Side-chain changes in a minibinder against a DUF3830 family protein

The target was a DUF3830 family protein with the sequence: MKYIVLKAREIGELKARLLTDKAPETCAKFWEALPLQVSLSTWGDELYGTIPVDIGAENPREEFEIGDIAYWLQGSGFCILYGRTPASTSDKPRLISPGNPLAKIEGDVSVFKGLRGLKLTVEREEE

The starting minibinder had the sequence: NSLSREEAIDMLKGIFESLMEQIERHGFSEEEREEAIRGFEEFYDNVMEEVEEEEREEEEENQ

Here is the predicted structure of the unmutated complex.
């Protein structure tokens, strides 16, 4: 199991498990690009931002679960999903356009609620 | 990193088409459709605000 750590002043540290079973190539390319500094914008209960990683479609979907992290194909984006977005038809997050599964946050995602943007460091978790 | 105005518009067009396809495919209620379209408008405004800021910075550099 490969883990990443999300670090920012506003949230502290959160771990997320890479979803290598769902999107192995996505996870491998993302892992190779770490560490990253990502500037994220808010869109409903989603924080998203472009990352310098070019990844093709792999098991894409629009609807995700709360606590998921997705790679947004059209914007090359790193997306943290913690509730409804403007595209949602339920309490589940829904991307504006398709994305690959990337990771699942292990921890309390309510820390993202109410943020108006976020500068985030993403690192590999060392064993 | 930053998109030109033309690149941003092309991206926004593709995103809108994808969203319209989602609305048709998944049978959004009228309320869900309206919310999704308002969400796109917000997203559009955010993208274009970044483009306009960059154009303003370029104009200042050319003064």
């Amino acid at each position: 199991m490969k883990y990443i750590v999300l670090k920012a002043r506003e949230i502290g540290e959160l771990k997320a498990r890479l979803l290598t079973d769902k999107a192995p190539e996505t996870c491998a390319k993302f892992w190779e690009a770490l560490p990253l500094q990502v500037s994220l914008s808010t869109w409903g209960d989603e924080l998203y931002g472009t990352i310098p990683v070019d990844i093709g479609a792999e098991n894409p979907r629009e609807e995700f679960e709360i606590g998921d992290i997705a790679y947004w194909l059209q914007g090359s984006g790193f997306c943290i999903l913690y509730g409804r977005t403007p595209a949602s038809t339920s309490d589940k997050p829904r991307l504006i356009s398709p994305g690959n599964p990337l990771a699942k946050i292990e921890g309390d995602v309510s820390v993202f609620k109410g943020l108006r943007g976020l500068k985030l460091t993403v690192e590999r978790e060392e064993e | 990193n930053s998109l030109s105005r033309e690149e941003a518009i092309d991206m926004l067009k593709g995103i809108f088409e994808s969203l319209m396809e989602q609305i048709e495919r998944h049978g959004f209620s009228e309320e869900e459709r309206e919310e999704a379209i308002r969400g796109f408008e917000e997203f559009y405004d955010n993208v274009m605000e970044e483009v306009e800021e960059e154009e303003r910075e370029e104009e200042e550099e050319n003064q």

All structures and binding effects described here were computed, not measured.

The first mutant combined Gln22Tyr in the binder's first helix with Gly39Ser in its second. Gln22 had rested against target Glu62 and hydrogen bonded to Arg94 and the backbone of Leu95 and Ile96, while the Gly39 backbone had bonded to target Trp43. The pair was predicted to impair binding, and the starting design remained the incumbent. No reliable pose emerged. Lost hydrogen bonds or crowding near target Trp43 could have been responsible.

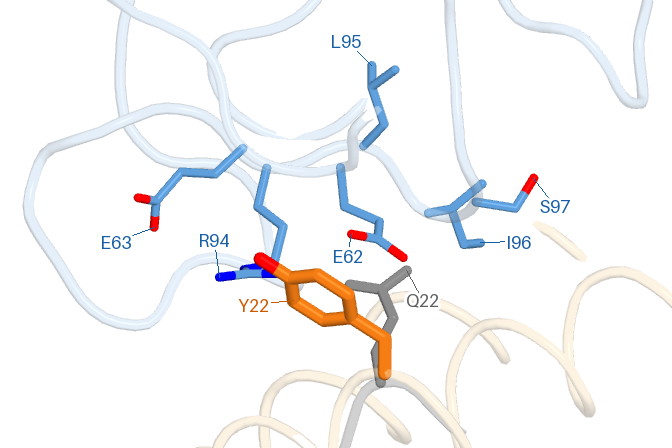
Gln22Tyr overlaid on the incumbent's pose, with the old side chain gray, the new one orange, and target residues including Glu62, Arg94, Leu95 and Ile96 blue. Each close-up shows one of several predicted models, with close polar atoms joined by dashes; the description keeps to bonds found in a majority of the models.

The second mutant carried Ile15Leu in the first helix and Phe28Ile in the loop between the helices. Ile15 had packed against target Trp72, Gln74 and Ile96, and Phe28 against target Thr89. These changes were predicted to impair binding and were dropped. The complex could not be modelled with confidence. Both positions stayed hydrophobic, which suggested that shape mattered at one or both.

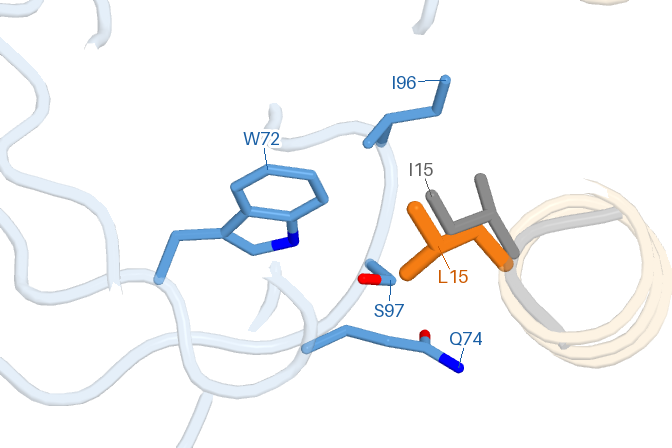
Ile15Leu overlaid on the incumbent's pose beside target Trp72, Gln74, Ile96 and Ser97.

Glu35Arg reversed the charge of a second-helix residue that had formed a salt bridge with target Arg84 and touched Pro86. It was predicted to improve binding greatly, and this mutant became the incumbent. The new arginine lay close to target Arg84, where like charges would ordinarily repel, so the contacts did not explain the gain.

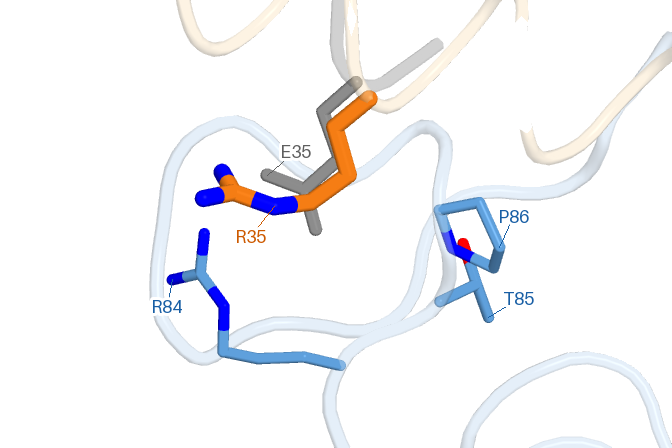
Glu35Arg with target Arg84, Thr85 and Pro86.

Gln22Arg replaced the first-helix glutamine that touched target Glu62 and hydrogen bonded to Arg94 and the Leu95 and Ile96 backbone. The change was predicted to impair binding severely and was not kept. The arginine formed a salt bridge with target Glu62 but approached the positive Arg94. Binder Met11 gained contact with target Trp72 as Ile15 lost it, and the binder also lost its Arg25 salt bridge to target Glu62 and its Ala36 backbone bond to target Pro86. The new ion pair was probably poor compensation for the neutral amide's hydrogen bonds.

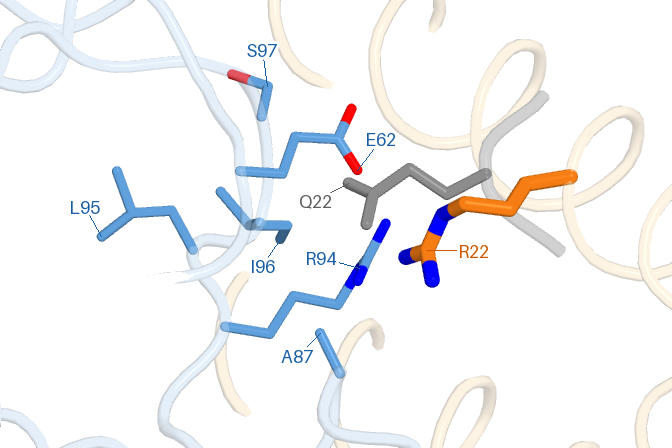
Gln22Arg among target residues including Glu62, Arg94, Leu95 and Ile96.

The next mutant paired His26Glu in the first helix with Asn46Gln in the second. His26 had only grazed target Glu62 and Arg94, and Asn46 had hydrogen bonded to target Tyr48. Together they were predicted to improve binding, and both joined Arg35 in the incumbent. Glu26 made only marginal contact with target Arg94, whereas Gln46 kept the Tyr48 bond, packed against that ring and reached the backbone of target Thr42. Elsewhere, binder Phe40 met target Ile96 and binder Arg25 neared target Arg94. The longer amide's reach offered a plausible reason, although neither change was tested alone.

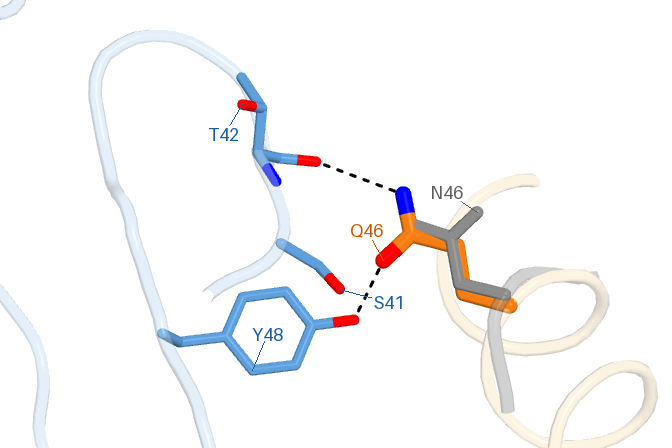
Asn46Gln with target Ser41, Thr42 and Tyr48.

Phe28Leu removed the aromatic ring through which the binder's loop leaned on target Ala87 and Thr89. This was predicted to impair binding sharply, so phenylalanine stayed. The leucine found no lasting contact with the target. Binder Gln22 lost its bonds to target Arg94 and Leu95, binder Met11 left target Gln74, and binder Glu26 came near the likewise negative target Glu62. The ring may therefore have helped to position the whole first helix.

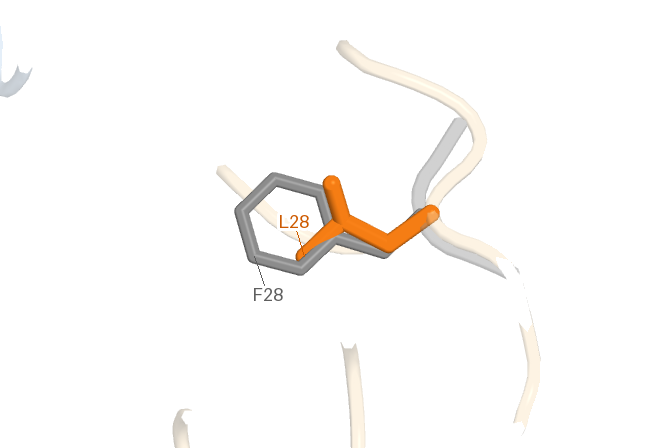
Phe28Leu with the incumbent overlaid on the mutant's pose and no target residue near enough to draw.

Glu32Asp and Phe43Leu made two side chains of the second helix smaller. Glu32 had touched target Thr89, and Phe43 had sat among target Trp43, Tyr48, Trp72 and Ile96. The mutant was predicted to improve binding and became the incumbent. Asp32 still met Thr89, and Leu43 retained the ring's partners except Trp43. Binder Glu42 now packed against that tryptophan, and binder Leu19 against target Ile96. A smaller hydrophobic residue may have let the helices settle closer, but its effect could not be separated from that of Asp32.

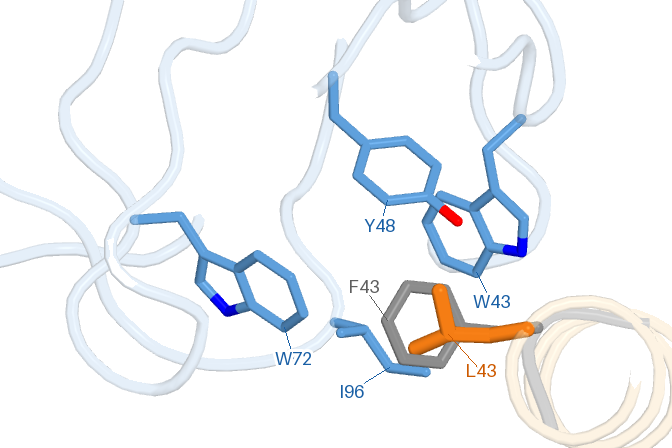
Phe43Leu with target Trp43, Tyr48, Trp72 and Ile96.

Asp10Ala removed a first-helix charge that had made no persistent contact with the target. Predicted binding was essentially unchanged, and the incumbent was retained. The alanine also stayed clear of the target, as would fit a position outside the interface.

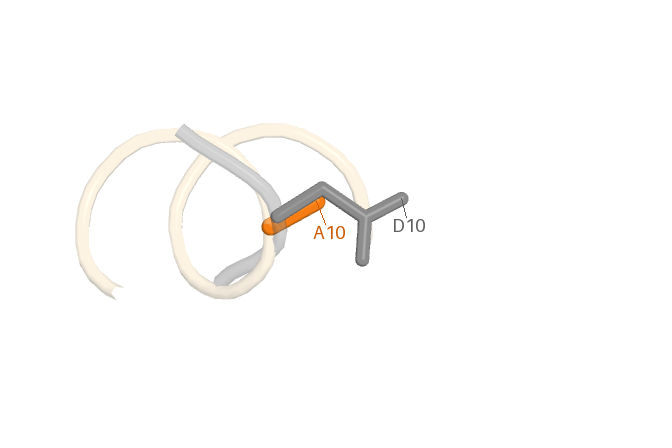
Asp10Ala, with no target residue near enough to draw.

Glu42Gln and Leu43Lys altered neighbours in the second helix. Glu42 had lain against target Trp43, and Leu43 against target Tyr48, Trp72 and Ile96. The combination was predicted to impair binding greatly and was discarded. It yielded no dependable pose. Burying a charged lysine in a hydrophobic patch was the likelier cost, though Gln42 may have contributed.

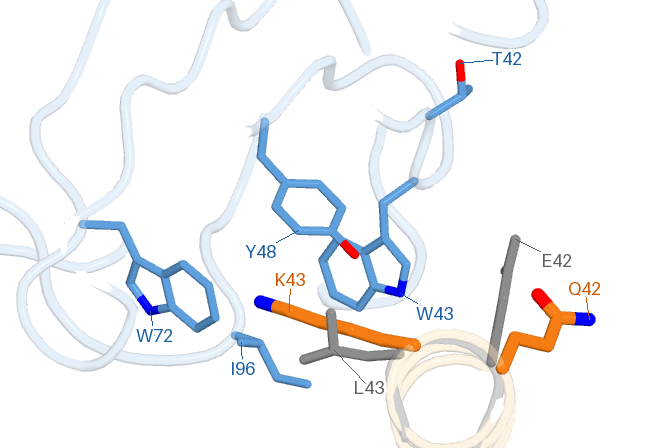
Leu43Lys and Glu42Gln overlaid on the incumbent's pose near target Thr42, Trp43, Tyr48, Trp72 and Ile96.

Ile15Leu was then combined with Arg35Glu, which restored the starting glutamate. Ile15 had contacted target Trp72, Gln74 and Ile96, and Arg35 had lain near target Arg84. Predicted binding was severely impaired, and neither change was kept. The binder could not be placed reliably. Undoing the earlier gain at position 35 probably accounted for some of the loss, leaving the leucine's share unknown.

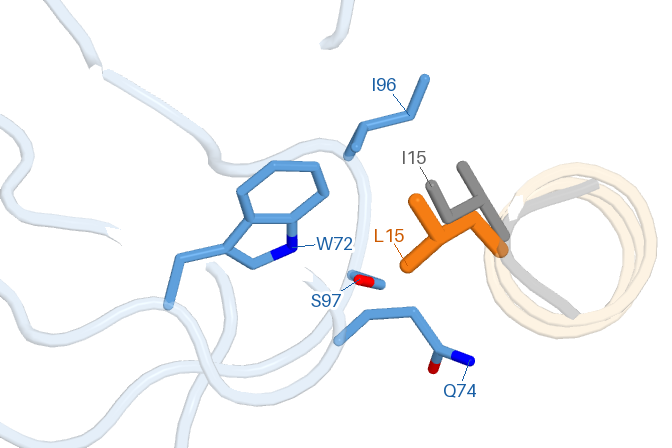
Ile15Leu superimposed on the incumbent's pose with target Trp72, Gln74, Ile96 and Ser97.

Gln46Lys replaced the second-helix amide that hydrogen bonded to target Tyr48 and the Thr42 backbone. On its own it was predicted to impair binding strongly, and Gln46 was retained. No trustworthy model of the complex resulted. Asparagine and glutamine can both donate and accept hydrogen bonds, whereas lysine only donates and carries a charge, so this site appeared to prefer a neutral amide.

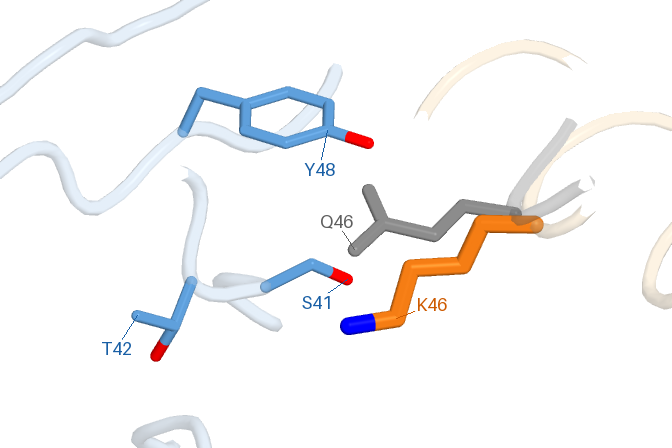
Gln46Lys overlaid on the incumbent's pose beside target Ser41, Thr42 and Tyr48.

Another mutant joined Ser18Asn in the first helix to Leu43Val. Ser18 had touched target Ser97, and Leu43 had reached target Tyr48, Trp72 and Ile96. The changes were predicted to impair binding by a wide margin and were set aside. The pose was uncertain. Valine, shorter and less suited to a helix, may have underfilled the patch, or asparagine may have crowded target Ser97.

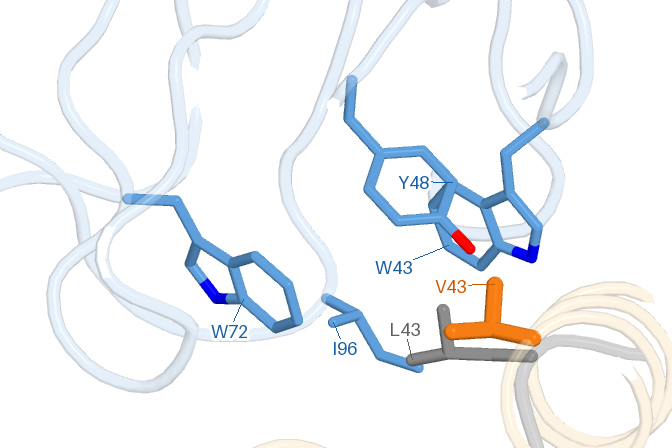
Leu43Val overlaid on the incumbent's pose among target Trp43, Tyr48, Trp72 and Ile96.

Gly39Tyr and Glu50Leu both fell in the second helix, where the Gly39 backbone had bonded to target Trp43 and Glu50 had only brushed target Ser41. The pair was predicted to impair binding greatly, and the incumbent stood. No convincing pose was obtained. A bulky ring where the binder's backbone approached the target seemed a likelier cause than the peripheral leucine.

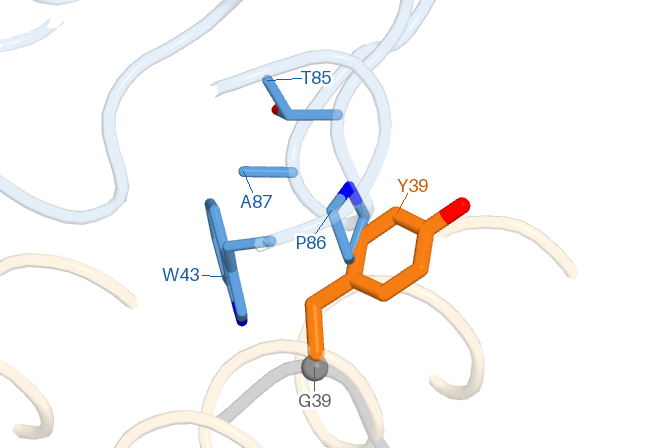
Gly39Tyr overlaid on the incumbent's pose near target Trp43, Thr85, Pro86 and Ala87.

Asn1Gln, at the binder's amino terminus, was tested with Phe40Leu in the second helix. Asn1 had scarcely reached target Thr50, and Phe40 had packed against target Ile96. Binding was predicted to stay about the same, and neither change was adopted. Gln1 remained marginal, and Leu40 only skimmed target Trp43 and Ile96. Binder Phe28 gained contact with target Arg94, while binder Ser18 left target Ser97 and Gln22 lost its bond to target Leu95. The ring at position 40 thus appeared dispensable.

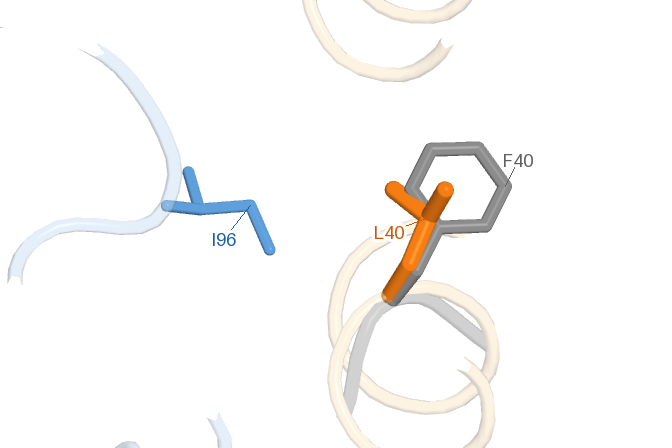
Phe40Leu with target Ile96.

Phe40Trp and Leu43Tyr enlarged two second-helix residues that shared target Ile96, with Leu43 also touching target Tyr48 and Trp72. This mutant was predicted to impair binding and was not carried forward. Both new rings kept those partners, but binder Met11, Ser18 and Leu19 lost contact with target Gln74, Ser97 and Ile96, respectively. The added bulk may have propped the first helix away from the surface.

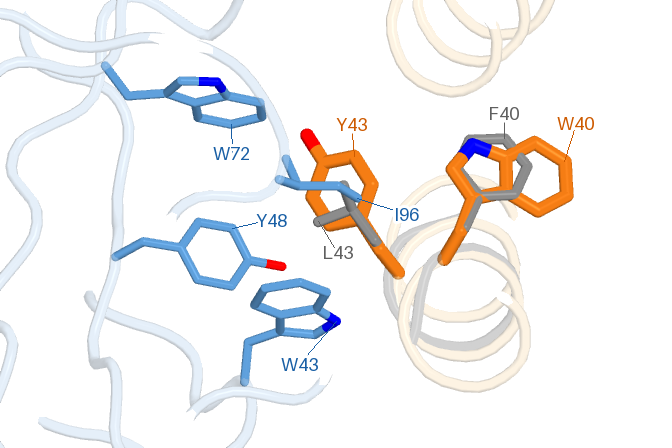
Leu43Tyr and Phe40Trp with target Trp43, Tyr48, Trp72 and Ile96.

Asp32Val and Phe40Tyr changed second-helix residues that had rested on target Thr89 and Ile96, respectively. They were predicted to impair binding heavily and were rejected. Without a reliable pose, the cause remained open. A branched, nonpolar valine might have unsettled the helix near the loop, or the tyrosine hydroxyl might have been buried without a partner.

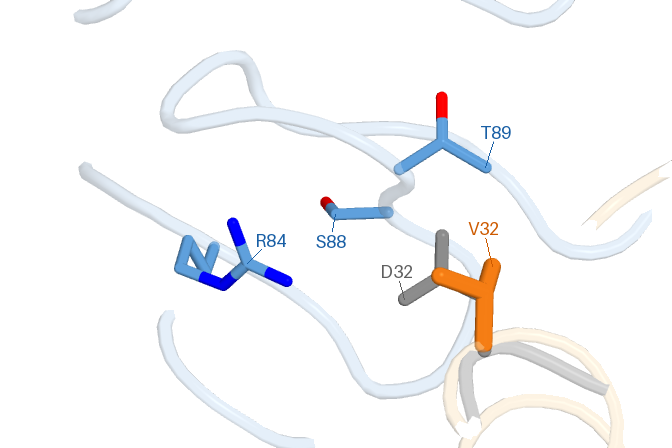
Asp32Val overlaid on the incumbent's pose beside target Arg84, Ser88 and Thr89.

Gly39Lys and Leu43Gln replaced the glycine bonded to target Trp43 and the leucine seated against target Tyr48, Trp72 and Ile96. Predicted binding was greatly impaired, leaving the incumbent in place. The mutant had no well-defined position on the target. Lysine probably lacked room, and glutamine would have brought a polar group into a hydrophobic patch, so either could have caused the loss.

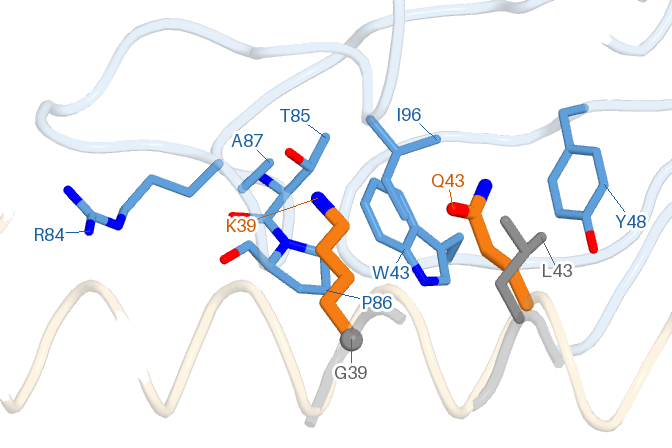
Leu43Gln and Gly39Lys overlaid on the incumbent's pose, with target residues including Trp43, Tyr48, Pro86 and Ile96.

The best design overall carried His26Glu, Glu32Asp, Glu35Arg, Phe43Leu and Asn46Gln. Together these were predicted to improve binding greatly over the start, and the interface was modelled with confidence.

Its sequence was: NSLSREEAIDMLKGIFESLMEQIEREGFSEEDRERAIRGFEELYDQVMEEVEEEEREEEEENQ

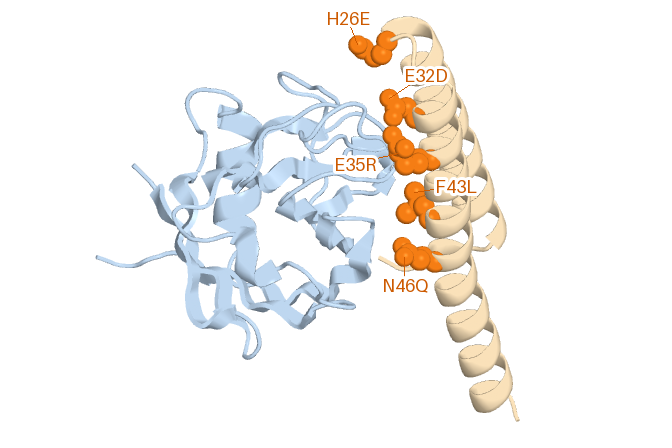
The final complex, with the target pale blue, the binder pale orange and the side chains that differ from the start as orange spheres.

Against this target, the predictions favored a hydrophobic centre in which binder Ile15, Leu19, Phe40 and Leu43 gathered around target Ile96, with Ile15 and Leu43 also covering target Trp72. Position 43 fared best with a medium-sized nonpolar residue. Mutants carrying lysine, glutamine, valine or tyrosine there all lost ground, although each included a second change. Position 40 tolerated leucine, but mutants with larger rings there did worse. So did every mutant that replaced Gly39 or Ile15, again always in pairs, which argued for keeping both.

Around that centre, single changes gave firmer evidence. The predictions favored neutral amides over positive charges at binder Gln22 and Gln46, both of which bonded to the target's backbone, and an aromatic ring at binder Phe28 beside target Thr89. They strongly preferred arginine to glutamate at position 35, despite the nearby target Arg84, whereas binder Glu26 and Asp32 were supported only as members of pairs. The changes they suggested avoiding were added bulk at position 39, polar groups at 43, loss of the ring at 28, and the exchange of amide hydrogen bonds for a positive charge at 22 or 46.